The target was the HTH LytTR-type domain-containing protein from Bacteroidota.

Target sequence: MKKIPLHKDDIQLIRQTIFSATQYIFIPVERSFLRLFLCDIIWIEAAGSYVKFHTFHGIYLSLFNLKEAMNRLPADKFSRINQSVIINIIWIDWFDKDQMILANGLPFGFGKDGKKDLIQKIYIL

Starting minibinder sequence: SIDRIDHVSNVPLRSVGQTLRLEQGRDEDGNIAVDAIIPAGDYSEEQRRALSREITEAIGNALVEVYPPSDLQPILDGEKPLDATLILIEQ

Backbone model:
């Protein structure tokens, strides 16, 4: 058995992976701004004049629409799969021609161009 | 060196047809530590380069899966080290 500490260059590559996974945004909630890590967002839904951020820590209401949300989020990490829903791509468990299941077990249907948008953003063999 | 194990996982390494065992935990100072365990062998230079990439990717993905961003931020800020060790098991 031989133990070899990883080289500093390898440690930096690991830190790069962690950095990508710990990106965050601030969302307006009432009179404040809430820091929200992108990896904590599961999905976002339209709710009248608000959007609901469904996260592992709860649901946050923010006063803007899904079009604005999509413009502010990293386009390579989030997909608007129908009129009412943006999903976080990292939390997709599986999908087929008709529906998508997220890691929390919730099913979603694809809208008119939602599947096309998703497929453009993921790697499929 | 891991004092307390938080998680154990097995990751297939495509470049060499081996399974990487990852043991994630904390050292005696409470710092996050990872042991990456693979069989010792005669790997070609091409295989060694591919192993380095795959192992570092696997460690990064496993850390973000197991630990919340708040635990990882000190590593990113340089305030705490990441104790990562490659363990080669003979046989």
């Amino acid at each position: 058995m031989k133990k070899i500490p990883l080289h500093k260059d390898d440690i930096q590559l690991i830190r790069q992976t962690i950095f990508s996974a710990t990106q965050y945004i601030f969302i307006p909630v009432e009179r404040s701004f809430l820091r929200l890590f992108l990896c904590d967002i599961i999905w976002i839904e339209a709710a009248g004049s608000y959007v609901k951020f469904h996260t592992f820590h709860g649901i946050y209401l923010s006063l803007f629409n899904l079009k604005e949300a999509m413009n502010r989020l990293p386009a390579d990490k989030f997909s608007r799969i129908n009129q009412s829903v943006i999903i976080n791509i990292i939390w997709i468990d599986w999908f087929d021609k008709d529906q998508m299941i997220l890691a929390n077990g919730l099913p979603f249907g694809f809208g008119k161009d939602g599947k096309k948008d998703l497929i453009q953003k993921i790697y499929i063999l | 060196s891991i004092d307390r194990i938080d998680h154990v996982s097995n990751v297939p390494l495509r470049s060499v047809g081996q399974t990487l065992r990852l043991e994630q935990g904390r050292d005696e100072d409470g710092n996050i530590a990872v042991d990456a365990i693979i069989p010792a062998g005669d790997y070609s230079e091409e295989q060694r380069r591919a192993l380095s990439r795959e192992i570092t990717e696997a460690i990064g993905n496993a850390l973000v899966e197991v630990y919340p961003p708040s635990d990882l931020q000190p590593i990113l800020d340089g305030e705490k080290p990441l104790d990562a060790t490659l363990i080669l098991i003979e046989q």

Every structure and every judgement of binding here came from computation, and none from experiment.

## Step 1: L76→F

The change L76→F, in the binder's second helix, was predicted to be harmful. Leucine had packed against target R15, I18 and F19, while its backbone made a hydrogen bond to R15. With phenylalanine, the complex could not be modelled with confidence. The larger, rigid ring may have fitted this patch poorly, and the starting design remained the parent sequence.

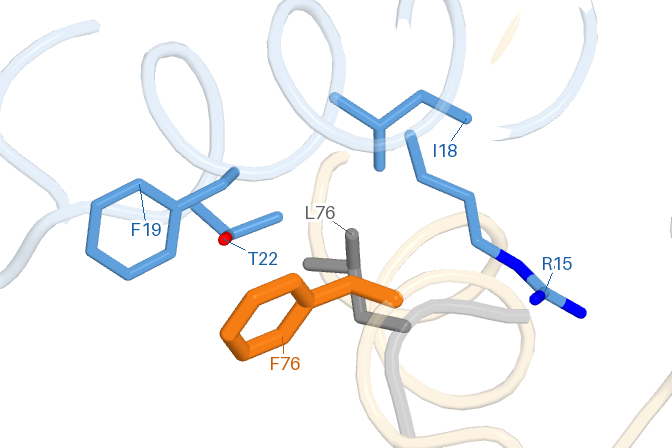
L76→F beside target R15, I18, F19 and T22, with the old side chain in gray, the new one in orange and target residues in blue. Each close-up shows one of several predicted models, with close polar atoms joined by dashes; the text follows the consensus of the predictions, so the two can differ.

## Step 2: N61→M

In the first helix, N61→M was predicted to be helpful. Asparagine had only grazed target T17, whereas methionine packed against it. A longer, flexible, nonpolar side chain probably covered the threonine's methyl group better than a short amide could. The gain came even though binder L76 lost its backbone hydrogen bond to target R15, and M61 entered the parent sequence.

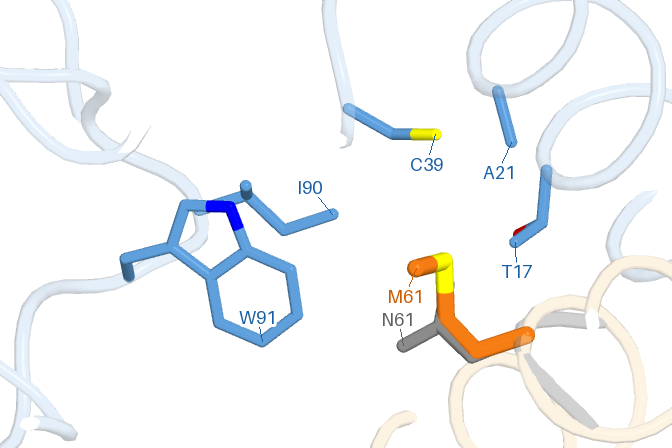
N61→M with target T17, A21, C39, I90 and W91, the old binder laid onto the new pose.

## Step 3: E57→R, T85→L and L88→V

Combining E57→R in the first helix with T85→L and L88→V in the fourth strand was predicted to be severely harmful. In the parent sequence, E57 had brushed target T17, T85 had rested on target K3, and L88 had both packed on target K2 and hydrogen-bonded to its backbone. The variant had no reliable pose, so the damage could not be traced to any one change. All three were dropped.

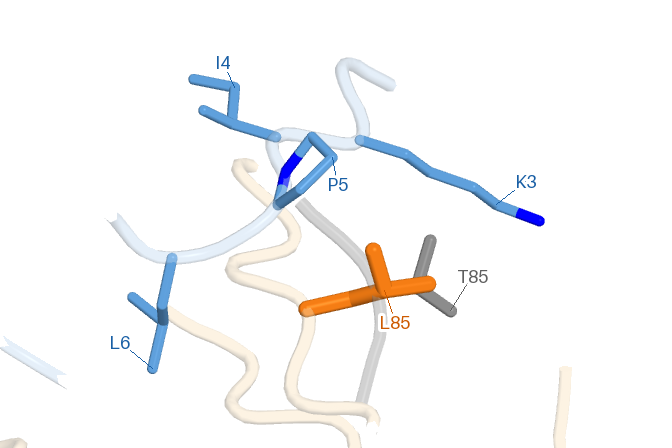
T85→L beside target K3, I4, P5 and L6.

## Step 4: L76→I, I87→D and L88→Q

L76→I in the second helix, with I87→D and L88→Q in the fourth strand, was predicted to be harmful. Isoleucine kept target I18 and F19 but lost R15, and aspartate kept target K3 but lost M1. Glutamine hardly touched target K2, and the backbone hydrogen bond there disappeared. Binder T85 shifted from target K3 to I4, and binder D35 gained a salt bridge to K3. Two polar replacements may have loosened the strand pairing, although neither was tested alone. The parent sequence was retained.

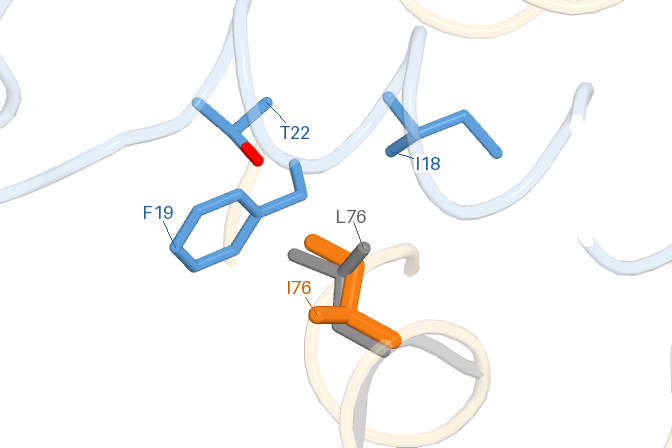
L76→I with target I18, F19 and T22, the old binder laid onto the new pose.

## Step 5: E57→R

Made by itself, E57→R was predicted to be harmful and was not kept. Glutamate had made glancing contact with target T17, while arginine lay against target W91. Arginine often stacks well on tryptophan, so the contact did not explain the outcome, though the new positive charge had no salt-bridge partner in this model.

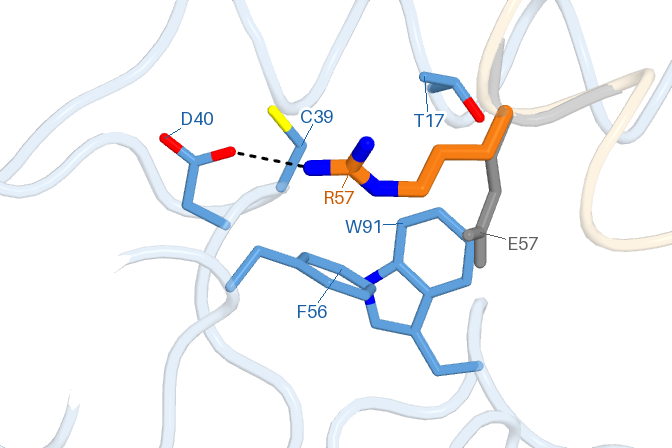
E57→R with target T17, C39, D40, F56 and W91, the old binder laid onto the new pose.

## Step 6: L63→V, I75→L and L88→M

This step paired L63→V and I75→L, one in each helix, with L88→M in the fourth strand, and the set was predicted to be harmful. Valine packed on target I18, which leucine had only skimmed. L75 added packing on target R15 to its backbone hydrogen bond, while M88 kept the backbone bond to target K2 but no longer packed there. Binder T56, L76 and L82 also lost contact with target L13, R15 and I11, respectively. These scattered losses may have outweighed the gains, and the set was discarded.

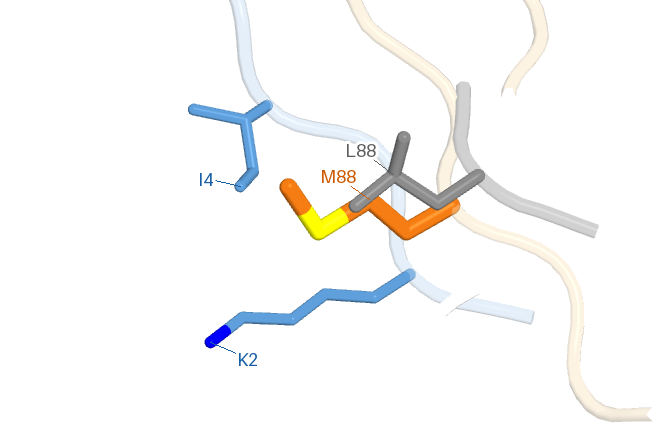
L88→M beside target K2 and I4.

## Step 7: E57→R and L76→M

Together, E57→R and L76→M were predicted to be harmful. Arginine, like glutamate before it, scarcely reached target T17. Methionine held the hydrophobic contacts with target I18 and F19 but gave up R15. Since E57→R had already been unfavorable alone, it could have accounted for the result without any cost from methionine. Neither was carried forward.

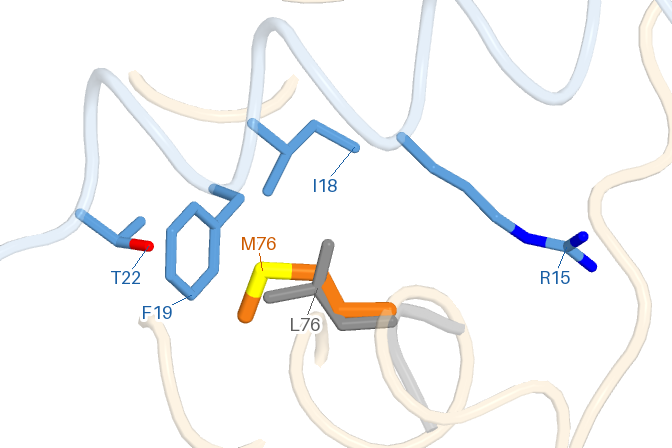
L76→M with target R15, I18, F19 and T22, the old binder laid onto the new pose.

## Step 8: I75→M, L76→P and L88→Q

I75→M and L76→P in the second helix, with L88→Q in the fourth strand, were predicted to be very harmful. The original residues had engaged target R15, I18, F19 and K2, but no dependable pose emerged for the variant. Proline lacks a backbone amide hydrogen and could have distorted the helix, while glutamine had already featured in the weakened strand pairing of step 4. Their effects could not be separated, and the parent sequence stood.

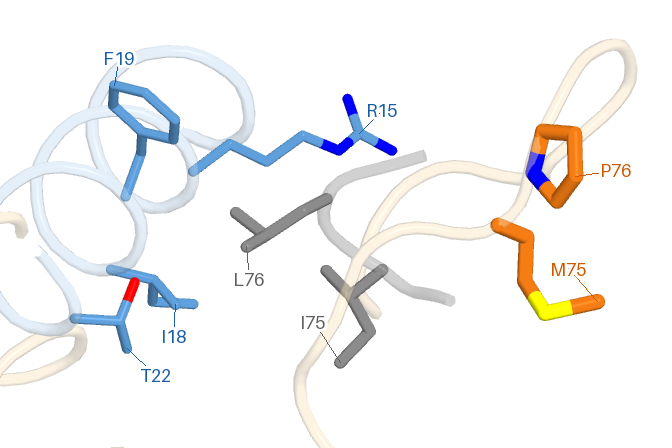
L76→P and I75→M with target R15, I18, F19 and T22, the variant laid onto the earlier design's pose.

## Step 9: T56→L, E57→R and A84→T

T56→L and E57→R in the first helix, with A84→T in the fourth strand, were predicted to be helpful. Leucine kept threonine's contacts with target D10, L13 and I14 and added L6, as suited a larger nonpolar side chain on a mostly hydrophobic surface. R57 now packed on target W91, hydrogen-bonded to the backbone of I90 and I92, and formed a salt bridge with D93. T84 still touched target L6, but without alanine's backbone hydrogen bond.

Binder R49, A50 and R53 gained packing on target W94, D93 and L13, respectively, while binder S52 lost its hydrogen bond to target D10 and binder L76 left target F19. The accompanying changes may have seated the helix so that arginine could reach partners it had missed in step 5. All three joined the parent sequence.

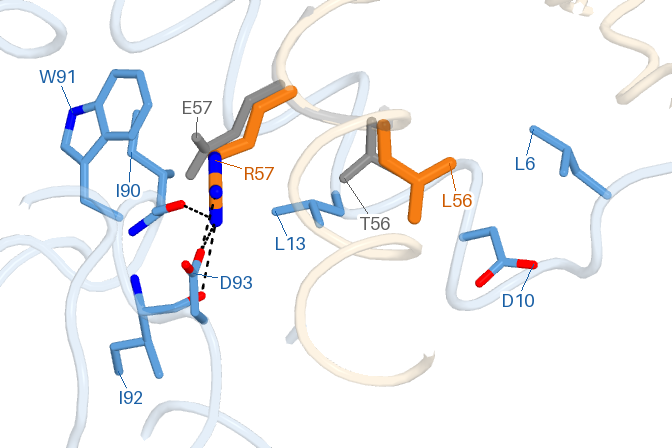
T56→L and E57→R with target L6, D10, L13 and I90 to D93, the old binder laid onto the new pose.

## Step 10: R57→L

The single change R57→L was predicted to be severely harmful. Leucine could supply neither arginine's hydrogen bonds to the backbone of target I90 and I92 nor its salt bridge to D93, and the binder could no longer be placed with confidence. This suggested that the interface had come to depend on those polar contacts, even though arginine had been unfavorable in an earlier setting. R57 stayed.

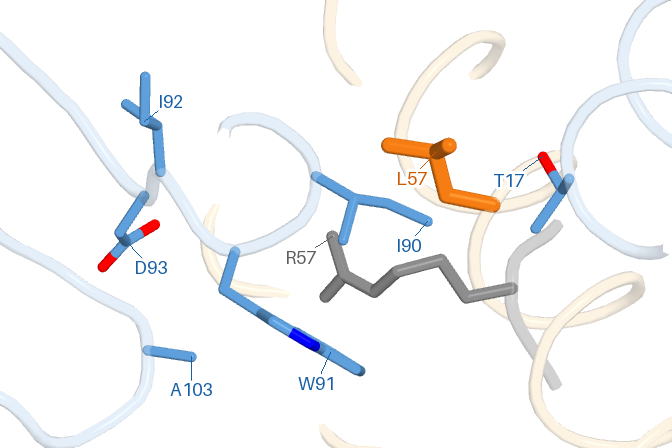
R57→L beside target T17, I90, W91, I92, D93 and A103.

## Step 11: P69→H and G78→L

P69→H in the second helix and G78→L in the following loop were jointly predicted to be helpful. Proline had no consistent target contact in the parent sequence, whereas histidine packed on target T22. Glycine had barely met target R15, and leucine packed against it, plausibly along the arginine's nonpolar stem. Binder L76 also regained its backbone hydrogen bond to R15. Either change could have driven the gain, and both were kept.

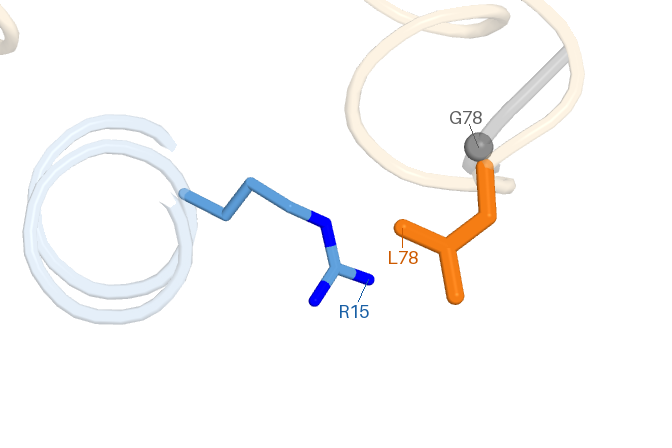
G78→L beside target R15.

## Step 12: A50→R, L63→I and L88→V

A50→R and L63→I in the first helix, with L88→V in the fourth strand, were predicted to be helpful. Arginine turned simple packing on target D93 into a salt bridge, placing another positive charge by that acid. Isoleucine packed on target I18, where leucine had been marginal. Valine, which favors strands, kept the backbone hydrogen bond to target K2 but lost packing on I4.

Binder L76 recovered target F19 while losing its backbone bond to R15, and binder R53 lost a hydrogen bond to the backbone of target I89. No change could be credited individually, and all three passed into the parent sequence.

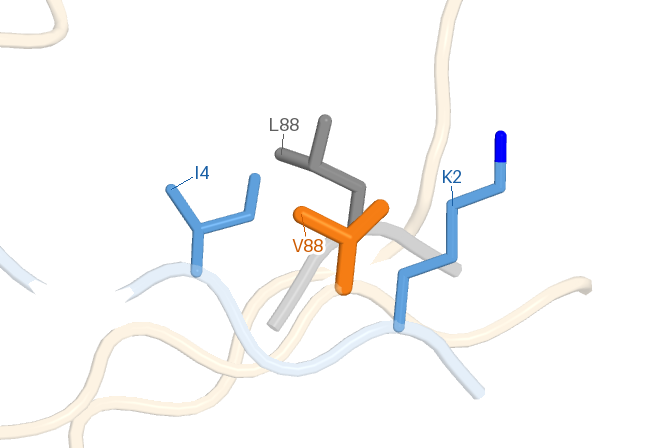
L88→V beside target K2 and I4.

## Step 13: Q73→R

Q73→R, in the second helix, was predicted to be harmful and was set aside. Neither residue made a lasting contact with the target. Binder I89 lost its packing on target M1, but that lay in another part of the interface, and the local contacts offered no explanation.

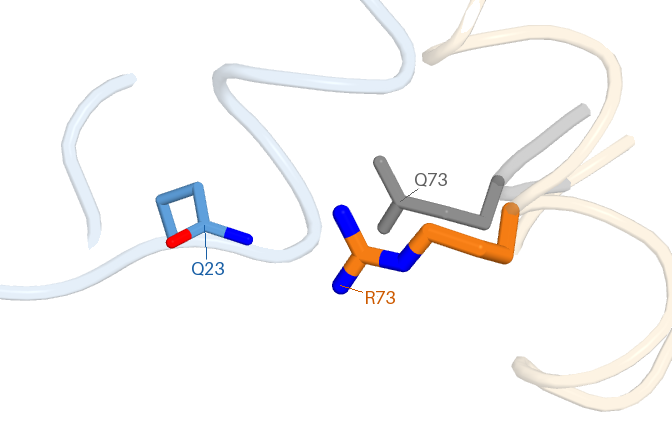
Q73→R near target Q23.

## Step 14: D71→E, L76→M and D83→S

D71→E and L76→M in the second helix, with D83→S in the fourth strand, were predicted to be harmful. Positions 71 and 83 had no stable target contact before or after. Methionine again kept target I18 and F19 without R15, and binder I89 came away from target M1. The contacts did not single out a cause, and the parent sequence was unchanged.

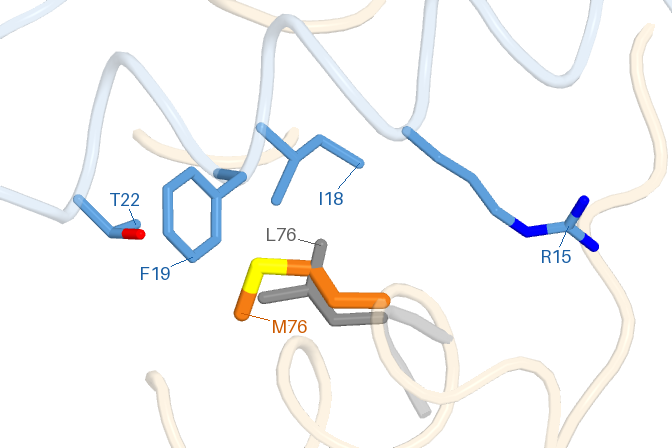
L76→M, one of this step's changes, beside target R15, I18, F19 and T22.

## Step 15: L76→M

On its own, L76→M was predicted to be harmless, though it brought no gain and was not adopted. Methionine covered target I18 and F19, and neither the loss of R15 packing nor that of binder R50's salt bridge to target D93 carried an evident cost. The harm in step 14 therefore probably involved the changes at 71 or 83.

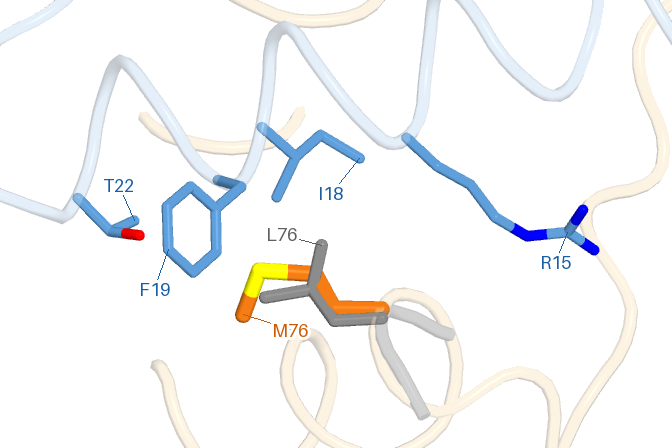
L76→M beside target R15, I18, F19 and T22.

## Step 16: S1→D and L76→M

Adding S1→D, at the binder's N-terminus, to L76→M was predicted to be harmless. Serine had no regular partner, whereas aspartate formed a salt bridge with target K3. Methionine packed on target I18 and F19 as before. An ion pair at a chain end may be too exposed and mobile to contribute much, and the parent sequence was kept.

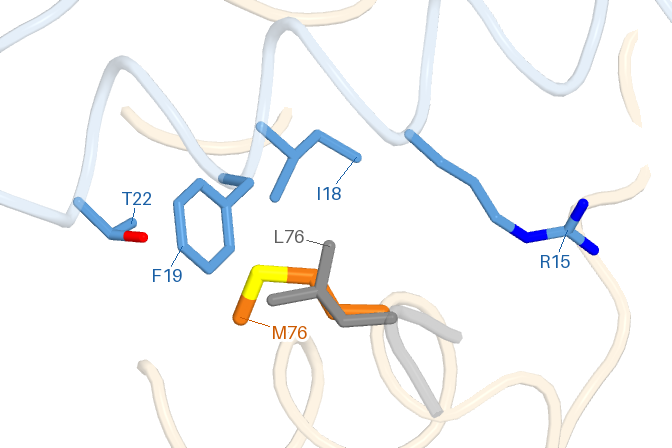
L76→M, made alongside S1→D, with target R15, I18, F19 and T22.

## Step 17: I37→E

In the third strand, I37→E was predicted to be harmless. Neither side chain engaged the target consistently, which probably explained why a charge was tolerated. Binder I87 lost its packing on target K3 with little apparent consequence. The change offered no advantage and was left out.

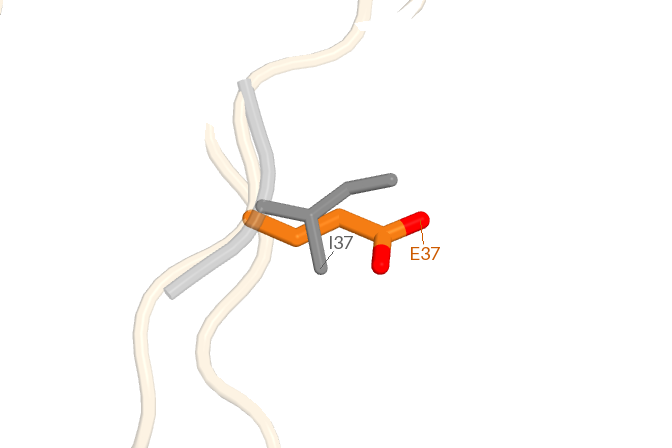
I37→E, with no target residue close enough to be drawn.

## Step 18: S1→D, I5→P and L76→M

The combination of S1→D, I5→P in the first strand, and L76→M was predicted to be highly harmful. D1 again paired with target K3, M76 packed on target I18, F19 and T22, and binder R50 lost its salt bridge to target D93. Only the proline distinguished this variant from that of step 16. Because neither residue at position 5 held a target contact, proline probably acted by disrupting the binder's own strand. The variant was rejected.

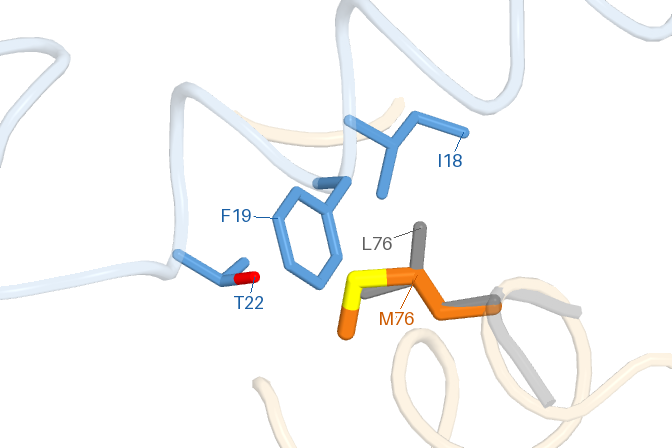
L76→M with target I18, F19 and T22, the old binder laid onto the new pose.

## Step 19: L76→V

L76→V was predicted to be harmless. The smaller side chain still reached target I18 and F19, though not R15, suggesting that modest aliphatic bulk was sufficient here. Binder V88 gained packing on target I4, while binder I87 and I89 lost target K3 and M1, respectively. With no net improvement, leucine remained.

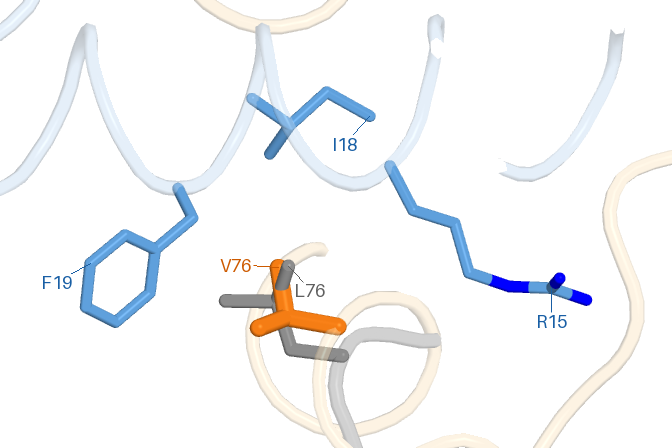
L76→V beside target R15, I18 and F19.

## What the predictions favored

The best design was the one from step 12, which had a confidently modelled interface and was predicted to bind far better than the start. It carried A50→R, T56→L, E57→R, N61→M, L63→I, P69→H, G78→L, A84→T and L88→V.

Final sequence: SIDRIDHVSNVPLRSVGQTLRLEQGRDEDGNIAVDAIIPAGDYSEEQRRRLSREILRAIGMAIVEVYPHSDLQPILDLEKPLDTTLIVIEQ

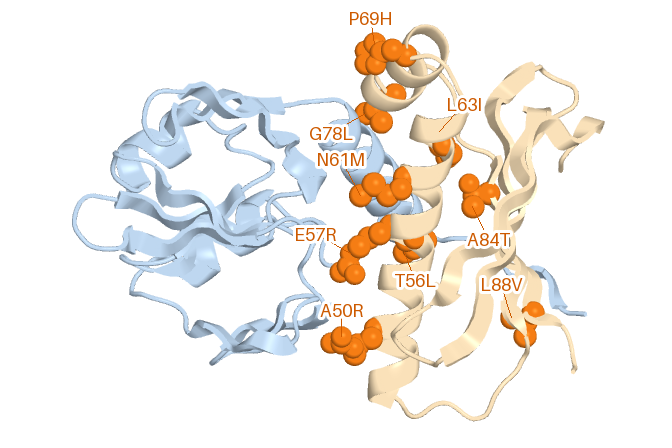
The final complex, with the target in pale blue, the binder in pale orange and side chains that differ from the start as orange spheres.

The predictions favored nonpolar cover for the target helix spanning D10 to T22. Binder L56, I59, L82 and T84 gathered around target I14, while I63, V64, L72 and L76 covered target I18. Binder M61 reached target T17, C39 and W91, and target R15 was met by the side chain of L78 and the backbone of I75. Position 76 suited leucine, methionine or valine, whereas phenylalanine was disfavored.

Around target I90 to W94, the models favored arginines at binder positions 49, 50, 53 and 57. The evidence was clearest for R57, which combined a backbone hydrogen bond, packing on W91 and a salt bridge to D93, but it was beneficial only in a design that also carried L56 and T84. At the target's N-terminus, the preferred partner was a largely hydrophobic strand, with binder L86 and V88 pairing with the backbone of target I4 and K2.

The predictions argued against leucine in place of the established R57 and against proline in the first strand. Less certainly, since they came with other changes, they also disfavored proline at 76 and polar residues at 87 and 88.